Engineer: A helical glutamate, hydrogen-bonded to the backbone of the binder's CDR2 loop, marks this site. The target is a four helix bundle protein from the Bacteroidota/Chlorobiota group, and the binder is a nanobody.

Target: MIKSFKDLDIYQESYALAMEIFRETRQFPKEETFSLTSQIVRASRSVAANISEGWSKRQYEQIFKQQLVNALGSNGEIETWLDFAVDCNYLSKEVHGQLREKNEIVGKKINRLHQNWKNYGK

Starting nanobody: QLQLVESGGGLVQAGGSMRLSCAASRNIIDYSMGWHRQAPGKQRELVAKIGNVFIKYADSVKGRFTISRDNTKNTVYLQMNSLKVEDTAVYYCAAINPFNDEGYWGQGTQVTVSS

In silico complex, binder last:
Amino acid sequence: MIKSFKDLDIYQESYALAMEIFRETRQFPKEETFSLTSQIVRASRSVAANISEGWSKRQYEQIFKQQLVNALGSNGEIETWLDFAVDCNYLSKEVHGQLREKNEIVGKKINRLHQNWKNYGK
Amino acid sequence: QLQLVESGGGLVQAGGSMRLSCAASRNIIDYSMGWHRQAPGKQRELVAKIGNVFIKYADSVKGRFTISRDNTKNTVYLQMNSLKVEDTAVYYCAAINPFNDEGYWGQGTQVTVSS
Repeated sequence: MIKSFKDLDIYQESYALAMEIFRETRQFPKEETFSLTSQIVRASRSVAANISEGWSKRQYEQIFKQQLVNALGSNGEIETWLDFAVDCNYLSKEVHGQLREKNEIVGKKINRLHQNWKNYGK
Repeated sequence: QLQLVESGGGLVQAGGSMRLSCAASRNIIDYSMGWHRQAPGKQRELVAKIGNVFIKYADSVKGRFTISRDNTKNTVYLQMNSLKVEDTAVYYCAAINPFNDEGYWGQGTQVTVSS
């Protein structure tokens, strides 16, 4: 039984992915601190944050769905930032591929929740 | 409908090892998967959960059990080392539905650890 947003699979997965991305950015060049690094860290954390905010508002269907759309937007942003990181040689192709696949699956899970959720307040 | 079938259970001496398998009837890449167990007279408890990023173990099995998955074979494994008598239980494979808190469950496989 889900008693908190922290019990949600998509929250656990997106939070873990954000932490993995954060660890990878520690080796990015100092020149990126306020650009690529800040952008990918913000976007990856935003996925989990939007899920928790949406869960708190889930009695209101349209509000909950909007928060999931915001999470999907940030999820899509991460793909772009990962592509820049590999093209700038900040990530190996192998690490890029692993992170990209994980991010794609997180996005699919959020989309499934958006498409198939039940309104518990009605 | 996702169907899950556990195998690999049986009798093992304390201190021994055993590997459980869970075969899924279709692709499981989009599911987080888990192993639960139920000892006689006790409630079912989570043993280990594996997503695509997130992995979690019950405190009682950390360092002894390893969960893994092979998405190309639609199979989840539980490697159990340093088994103890208190690990005796029916072990169930589950696919976690993050949307409804409903899961898909296997029928279970008995693991018995003798002293």

Analyst: That glutamate is the target's E13, with each chain numbered sequentially rather than by an antibody scheme. All structures and binding outcomes here are computed, not measured.

Engineer: Does the nanobody with V to W at position 53 outperform the running best, our starting design?

Analyst: No, it is predicted to underperform badly. In CDR2, V53 nestles against target A16, L17 and K102 while its backbone bonds to E13. With tryptophan, no reliable binding arrangement emerges, suggesting that the double ring is too bulky.

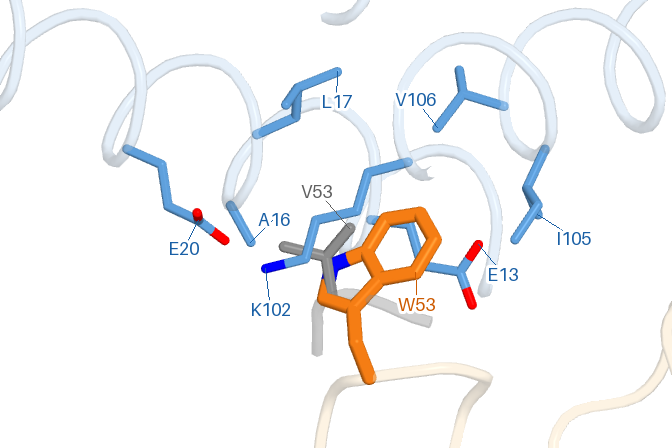
V to W at position 53, with the old side chain gray, the new one orange, and target residues including A16, L17 and K102 blue. In every panel, a dashed line is a polar contact in that particular model; the text follows the consensus of the predictions, so the two can differ.

Engineer: Verdict on F to S at position 54?

Analyst: Strongly detrimental, in the prediction. This CDR2 ring lies against target Q12, E13 and A16. Small, polar serine leaves the complex uncertain, probably because nonpolar packing is lost.

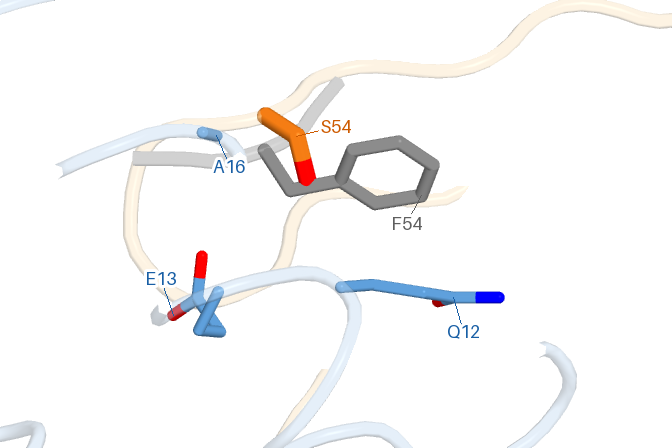
F to S at position 54, overlaid on the earlier pose beside target Q12, E13 and A16.

Engineer: Where does N to D at position 52, with F to V at position 99, land?

Analyst: Far below the running best in predicted binding. Binder N52 contacts target E13 and I105, while F99 in CDR3 covers target L113, N116 and W117. The variant has no dependable placement, and neither swap can be blamed separately.

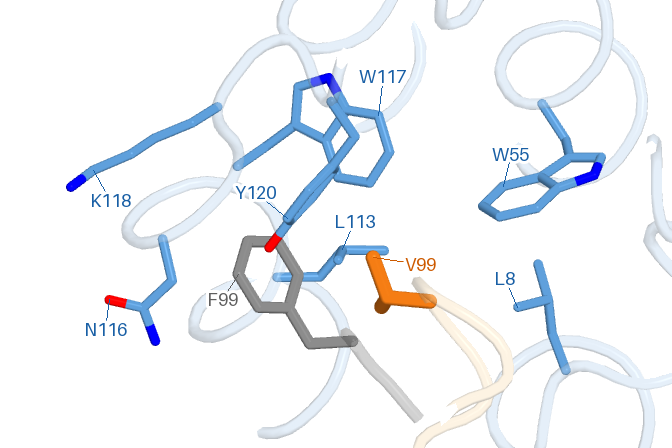
F to V at position 99, with target L113, N116 and W117.

Engineer: Following S to E at position 32, how does binding compare?

Analyst: It is predicted to be much worse. S32 in CDR1 hydrogen-bonds to target D9 and K109. Glutamate yields no convincing complex, perhaps because it brings extra length and negative charge beside D9.

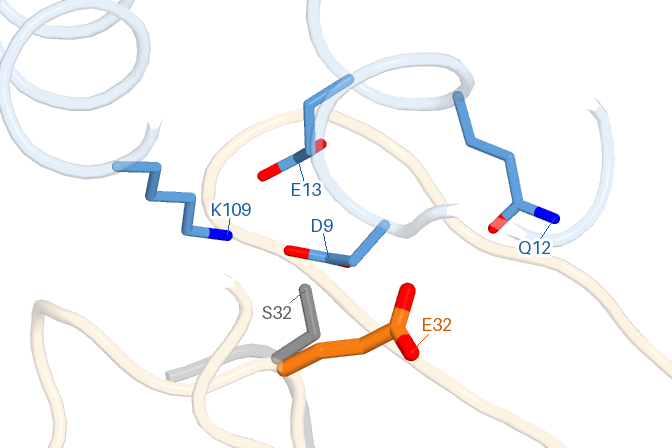
S to E at position 32, overlaid on the earlier pose beside target D9 and K109.

Engineer: Is F to Q at position 54 worth pursuing?

Analyst: No, expected binding is far worse, and the docking is uncertain. Glutamine reaches farther than serine, but its polar amide seems a poor substitute for the ring against target Q12, E13 and A16.

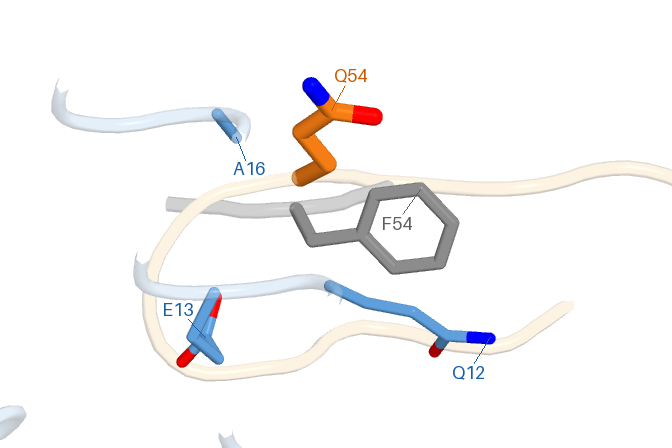
F to Q at position 54, overlaid on the earlier pose beside target Q12, E13 and A16.

Engineer: Does F to G at position 54 outperform the running best?

Analyst: No, it is predicted to underperform severely, with no settled pose. Glycine removes the side chain covering target A16 and its neighbours, and may also loosen the loop.

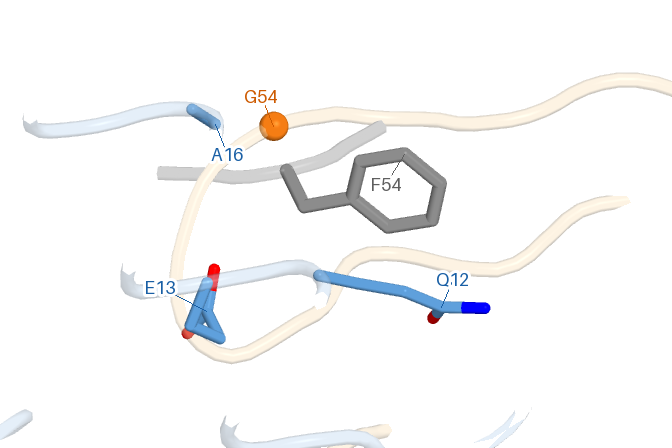
F to G at position 54, overlaid on the earlier pose beside target Q12, E13 and A16.

Engineer: Verdict on N to D at position 97?

Analyst: Beneficial for predicted binding, so it becomes the running best. N97 in CDR3 has no steady contact, and aspartate only grazes target D9 and Y120. However, binder P98 now meets target K109 and R112, and binder N100 hydrogen-bonds to the backbone of target D7. The benefit may come from repositioning the loop.

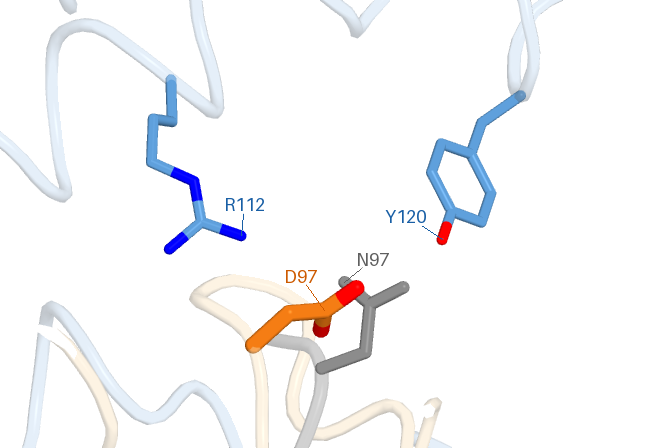
N to D at position 97, with target R112 and Y120.

Engineer: Where does D to L at position 30, with D to Y at position 101, land?

Analyst: Above the running best in the prediction, and both swaps carry forward. In CDR1, D30 by now only skims the target, whereas leucine rests on target K108. Position 101 in CDR3 has no steady contact either way. Binder Y31 gains a hydrogen bond to target R112, and binder N100 packs against target D7. This trial cannot divide the credit.

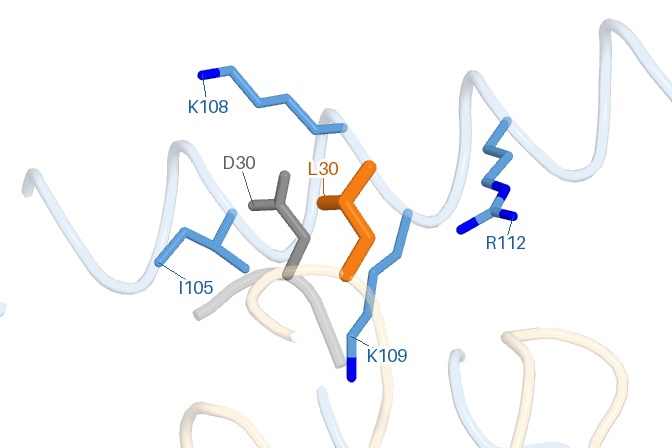
D to L at position 30, with target I105, K108, K109 and R112.

Engineer: How does binding compare following L to D at position 30, N to Y at position 52, V to D at position 53 and F to I at position 54?

Analyst: Modelled binding is much worse. The old residues contact target K108 and the patch around E13, while the variant cannot be placed reliably. Aspartate beside nonpolar target A16 and L17 is one suspect among several.

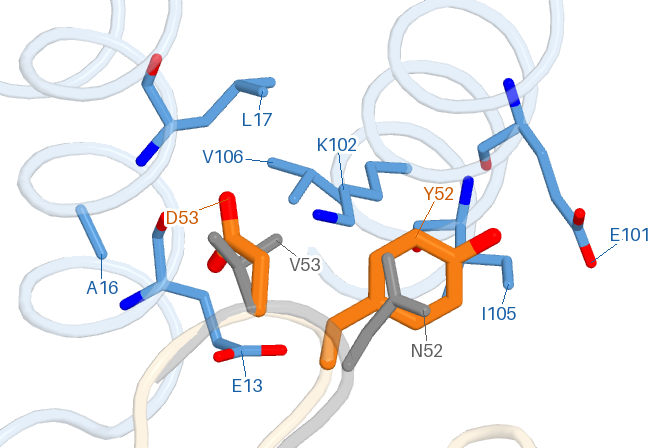
N to Y at position 52 and V to D at position 53, overlaid on the earlier pose beside target E13, L17 and I105.

Engineer: Is N to D at position 52 worth pursuing alone?

Analyst: No, predicted binding is far worse here. Binder N52 leans on target K102 and I105, its backbone bonded to E13. Aspartate leaves the pose unresolved, possibly through repulsion from E13 that this version of the binder cannot accommodate.

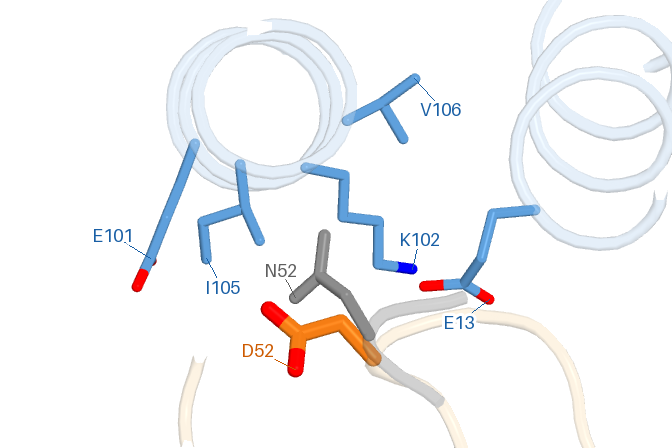
N to D at position 52, overlaid on the earlier pose beside target E13, K102 and I105.

Engineer: Does N to Y at position 52, with V to H at position 53, outperform the running best?

Analyst: No, it is predicted to fall far short. Both original residues hold target E13 through their backbones, and no trustworthy complex forms after the swaps. The rings may crowd this turn.

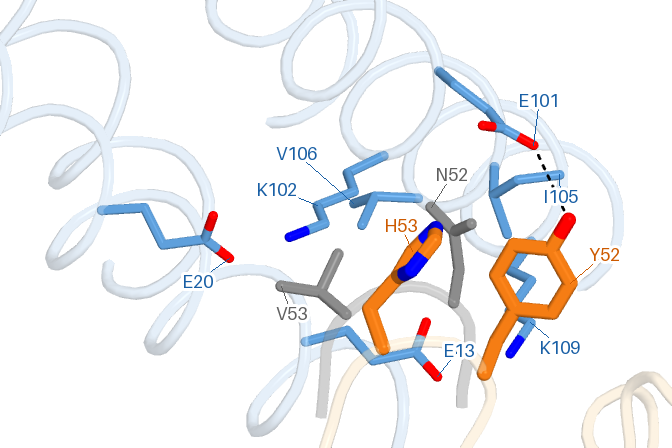
N to Y at position 52 and V to H at position 53, with target E13, K102 and I105.

Engineer: Verdict on G to Y at position 51, with V to M at position 53?

Analyst: Highly detrimental, as computed, with no clear docking. In CDR2, G51 just brushes target E13, and V53 fits against target A16, L17 and K102. Either larger side chain could be too much.

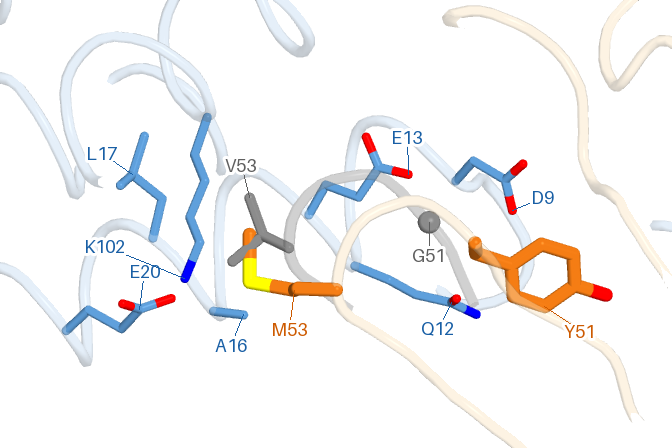
G to Y at position 51 and V to M at position 53, with target E13, A16 and L17.

Engineer: Take N to D at position 52, V to I at position 53, F to V at position 54 and F to G at position 99. Where does that land?

Analyst: Above the running best in predicted binding, so all four are kept. The backbone bonds to target E13 survive. Binder I53 adds packing against E13, while V54 retains target Q12 and E13 but loses A16. G99 gives up the ring's packing on target L113 and W117. Binder D97 gains a salt bridge to target R112, and binder Y101 reaches target L8. Meanwhile, binder Y31, S32 and K49 lose polar links to target R112, K109 and D9, respectively. Binder D52 sits near E13's like charge, and the contacts don't explain why it is tolerated now.

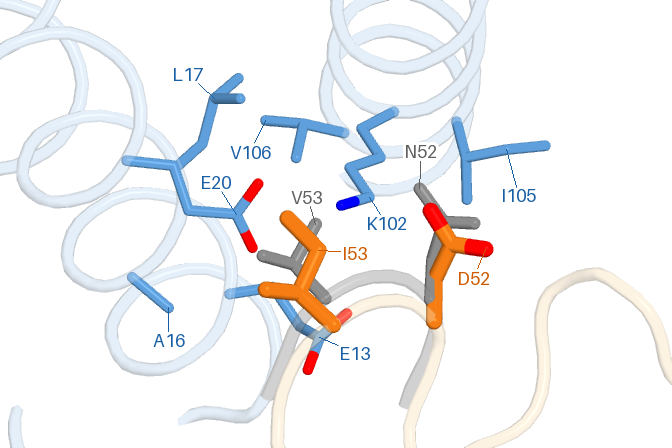
V to I at position 53 and N to D at position 52, with target E13, A16, L17 and I105.

Engineer: Following Y to I at position 101, how does binding compare?

Analyst: It is predicted to be better, making this the running best. Tyrosine contacts target I2, L8 and L113, whereas isoleucine settles against target W117. Binder D97 loses its salt bridge, but binder P98 gains a backbone-to-backbone hydrogen bond with target I10 and packing on R112. The smaller side chain may let CDR3 seat better.

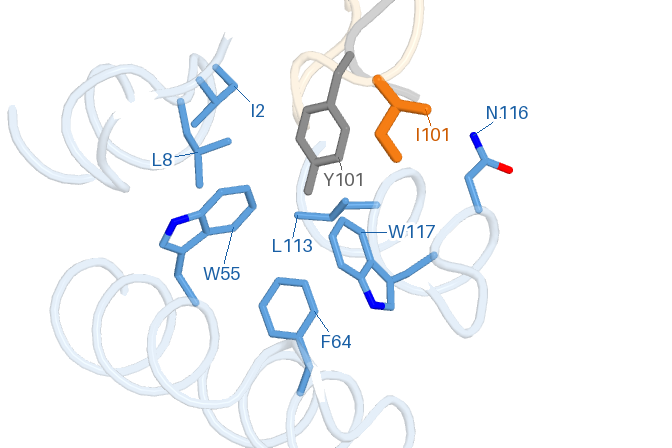
Y to I at position 101, with target I2, L8, L113 and W117.

Engineer: Is it worth pursuing L to E at position 30, Y to Q at position 31, S to R at position 32 and N to H at position 100 together?

Analyst: No, expected binding is far worse, without a credible pose. Beforehand, binder L30 lies along target K108, K109 and R112, binder Y31 grazes R112, and binder S32 meets target D9. Binder N100 bonds to the backbone of target D7 and D9. Disturbing any of these could contribute.

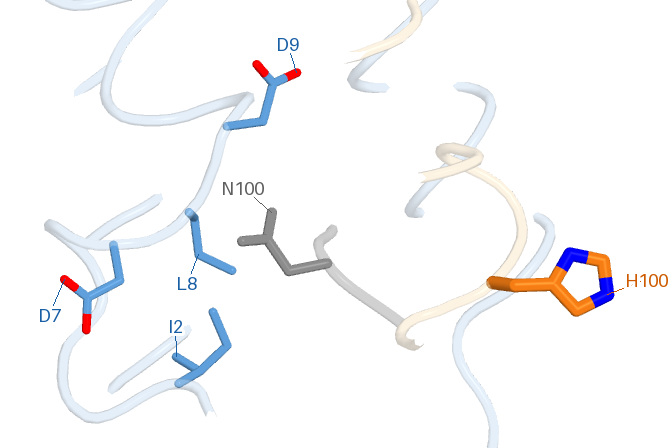
N to H at position 100, overlaid on the earlier pose beside target I2, D7, L8 and D9.

Engineer: Does L to D at position 30 alone outperform the running best?

Analyst: No, it is predicted to underperform by a wide margin. Leucine packs against target K108, K109 and R112, but aspartate hardly reaches them despite its complementary charge. Binder I29 also loses target I105, although binder S32 and K49 regain polar contacts. The hydrocarbon stems of those lysines and arginine apparently serve as a nonpolar surface.

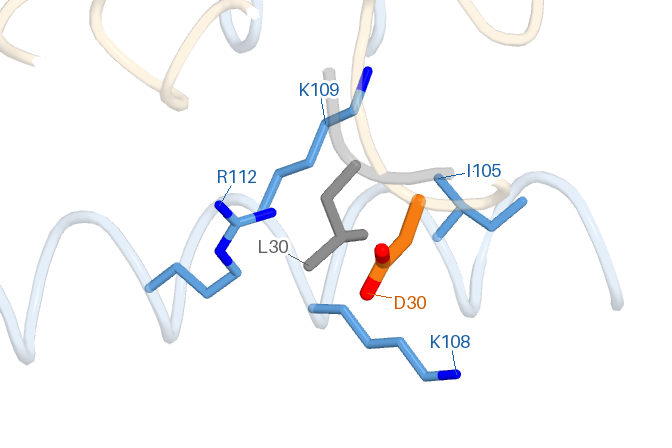
L to D at position 30, with target I105, K108, K109 and R112.

Engineer: Verdict on I to V at position 53, with N to I at position 100?

Analyst: Neutral in the prediction, so the running best stays. Valine keeps target A16, L17 and K102, trading packing on E13 for E20. I100 loses asparagine's contacts, and binder P98 loses its bond to target I10. New hydrogen bonds from binder S32 to target D9 and K109 may help compensate.

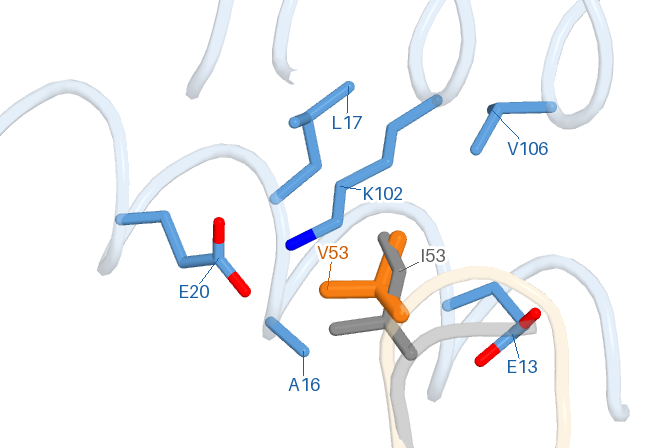
I to V at position 53, with target E13, A16, L17, E20 and K102.

Engineer: Where does G to N at position 51 land?

Analyst: Far below the running best in computed binding. Where glycine only brushes target E13, asparagine presses against D9 and E13. Salt bridges appear elsewhere, but binder I29 loses target I105 and binder I53 loses target A16. The added side chain may shift the binder off its nonpolar contacts.

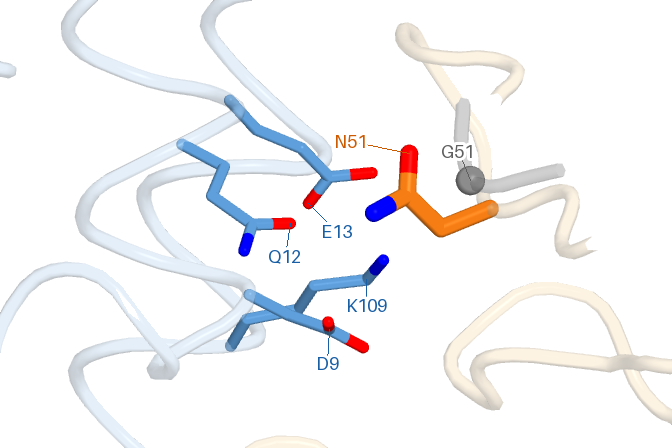
G to N at position 51, with target D9, Q12, E13 and K109.

Engineer: Which design is best overall?

Analyst: The one completed by Y to I at position 101, predicted to bind far better than the start, with a confidently modelled interface. It carries L30, D52, I53, V54, D97, G99 and I101.

Final nanobody: QLQLVESGGGLVQAGGSMRLSCAASRNIILYSMGWHRQAPGKQRELVAKIGDIVIKYADSVKGRFTISRDNTKNTVYLQMNSLKVEDTAVYYCAAIDPGNIEGYWGQGTQVTVSS

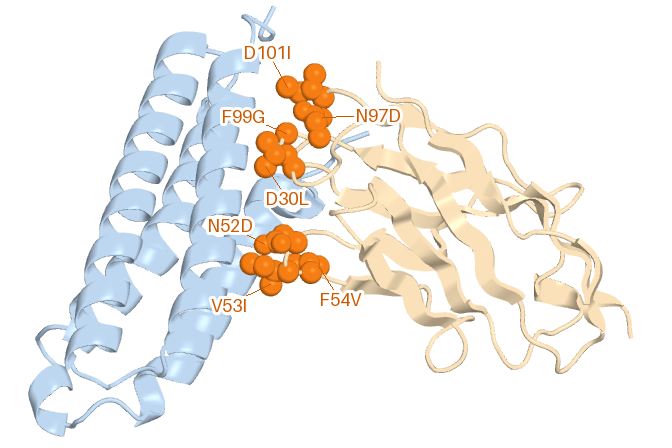
The final complex, with the target pale blue, the binder pale orange and side chains changed from the start as orange spheres.

Engineer: What does this target want from a binder?

Analyst: The predictions favor a CDR2 backbone that holds target E13 through positions 52 to 54, with glycine at 51, valine or isoleucine at 53, and a nonpolar side chain at 54. They favor leucine at 30 against the target's basic side chains, beside binder I29 on target I105. In CDR3, they favor aspartate at 97 and isoleucine at 101 against target W117, with binder P98 and N100 bonding to the target's backbone, though N100 appears replaceable.

Binder D52, V54 and G99 are supported only as part of a combination, and D52 alone is strongly disfavored. The predictions also argue against added bulk at 51, tryptophan at 53, polar residues or glycine at 54, glutamate at 32, and aspartate at 30, however inviting the nearby positive charges look.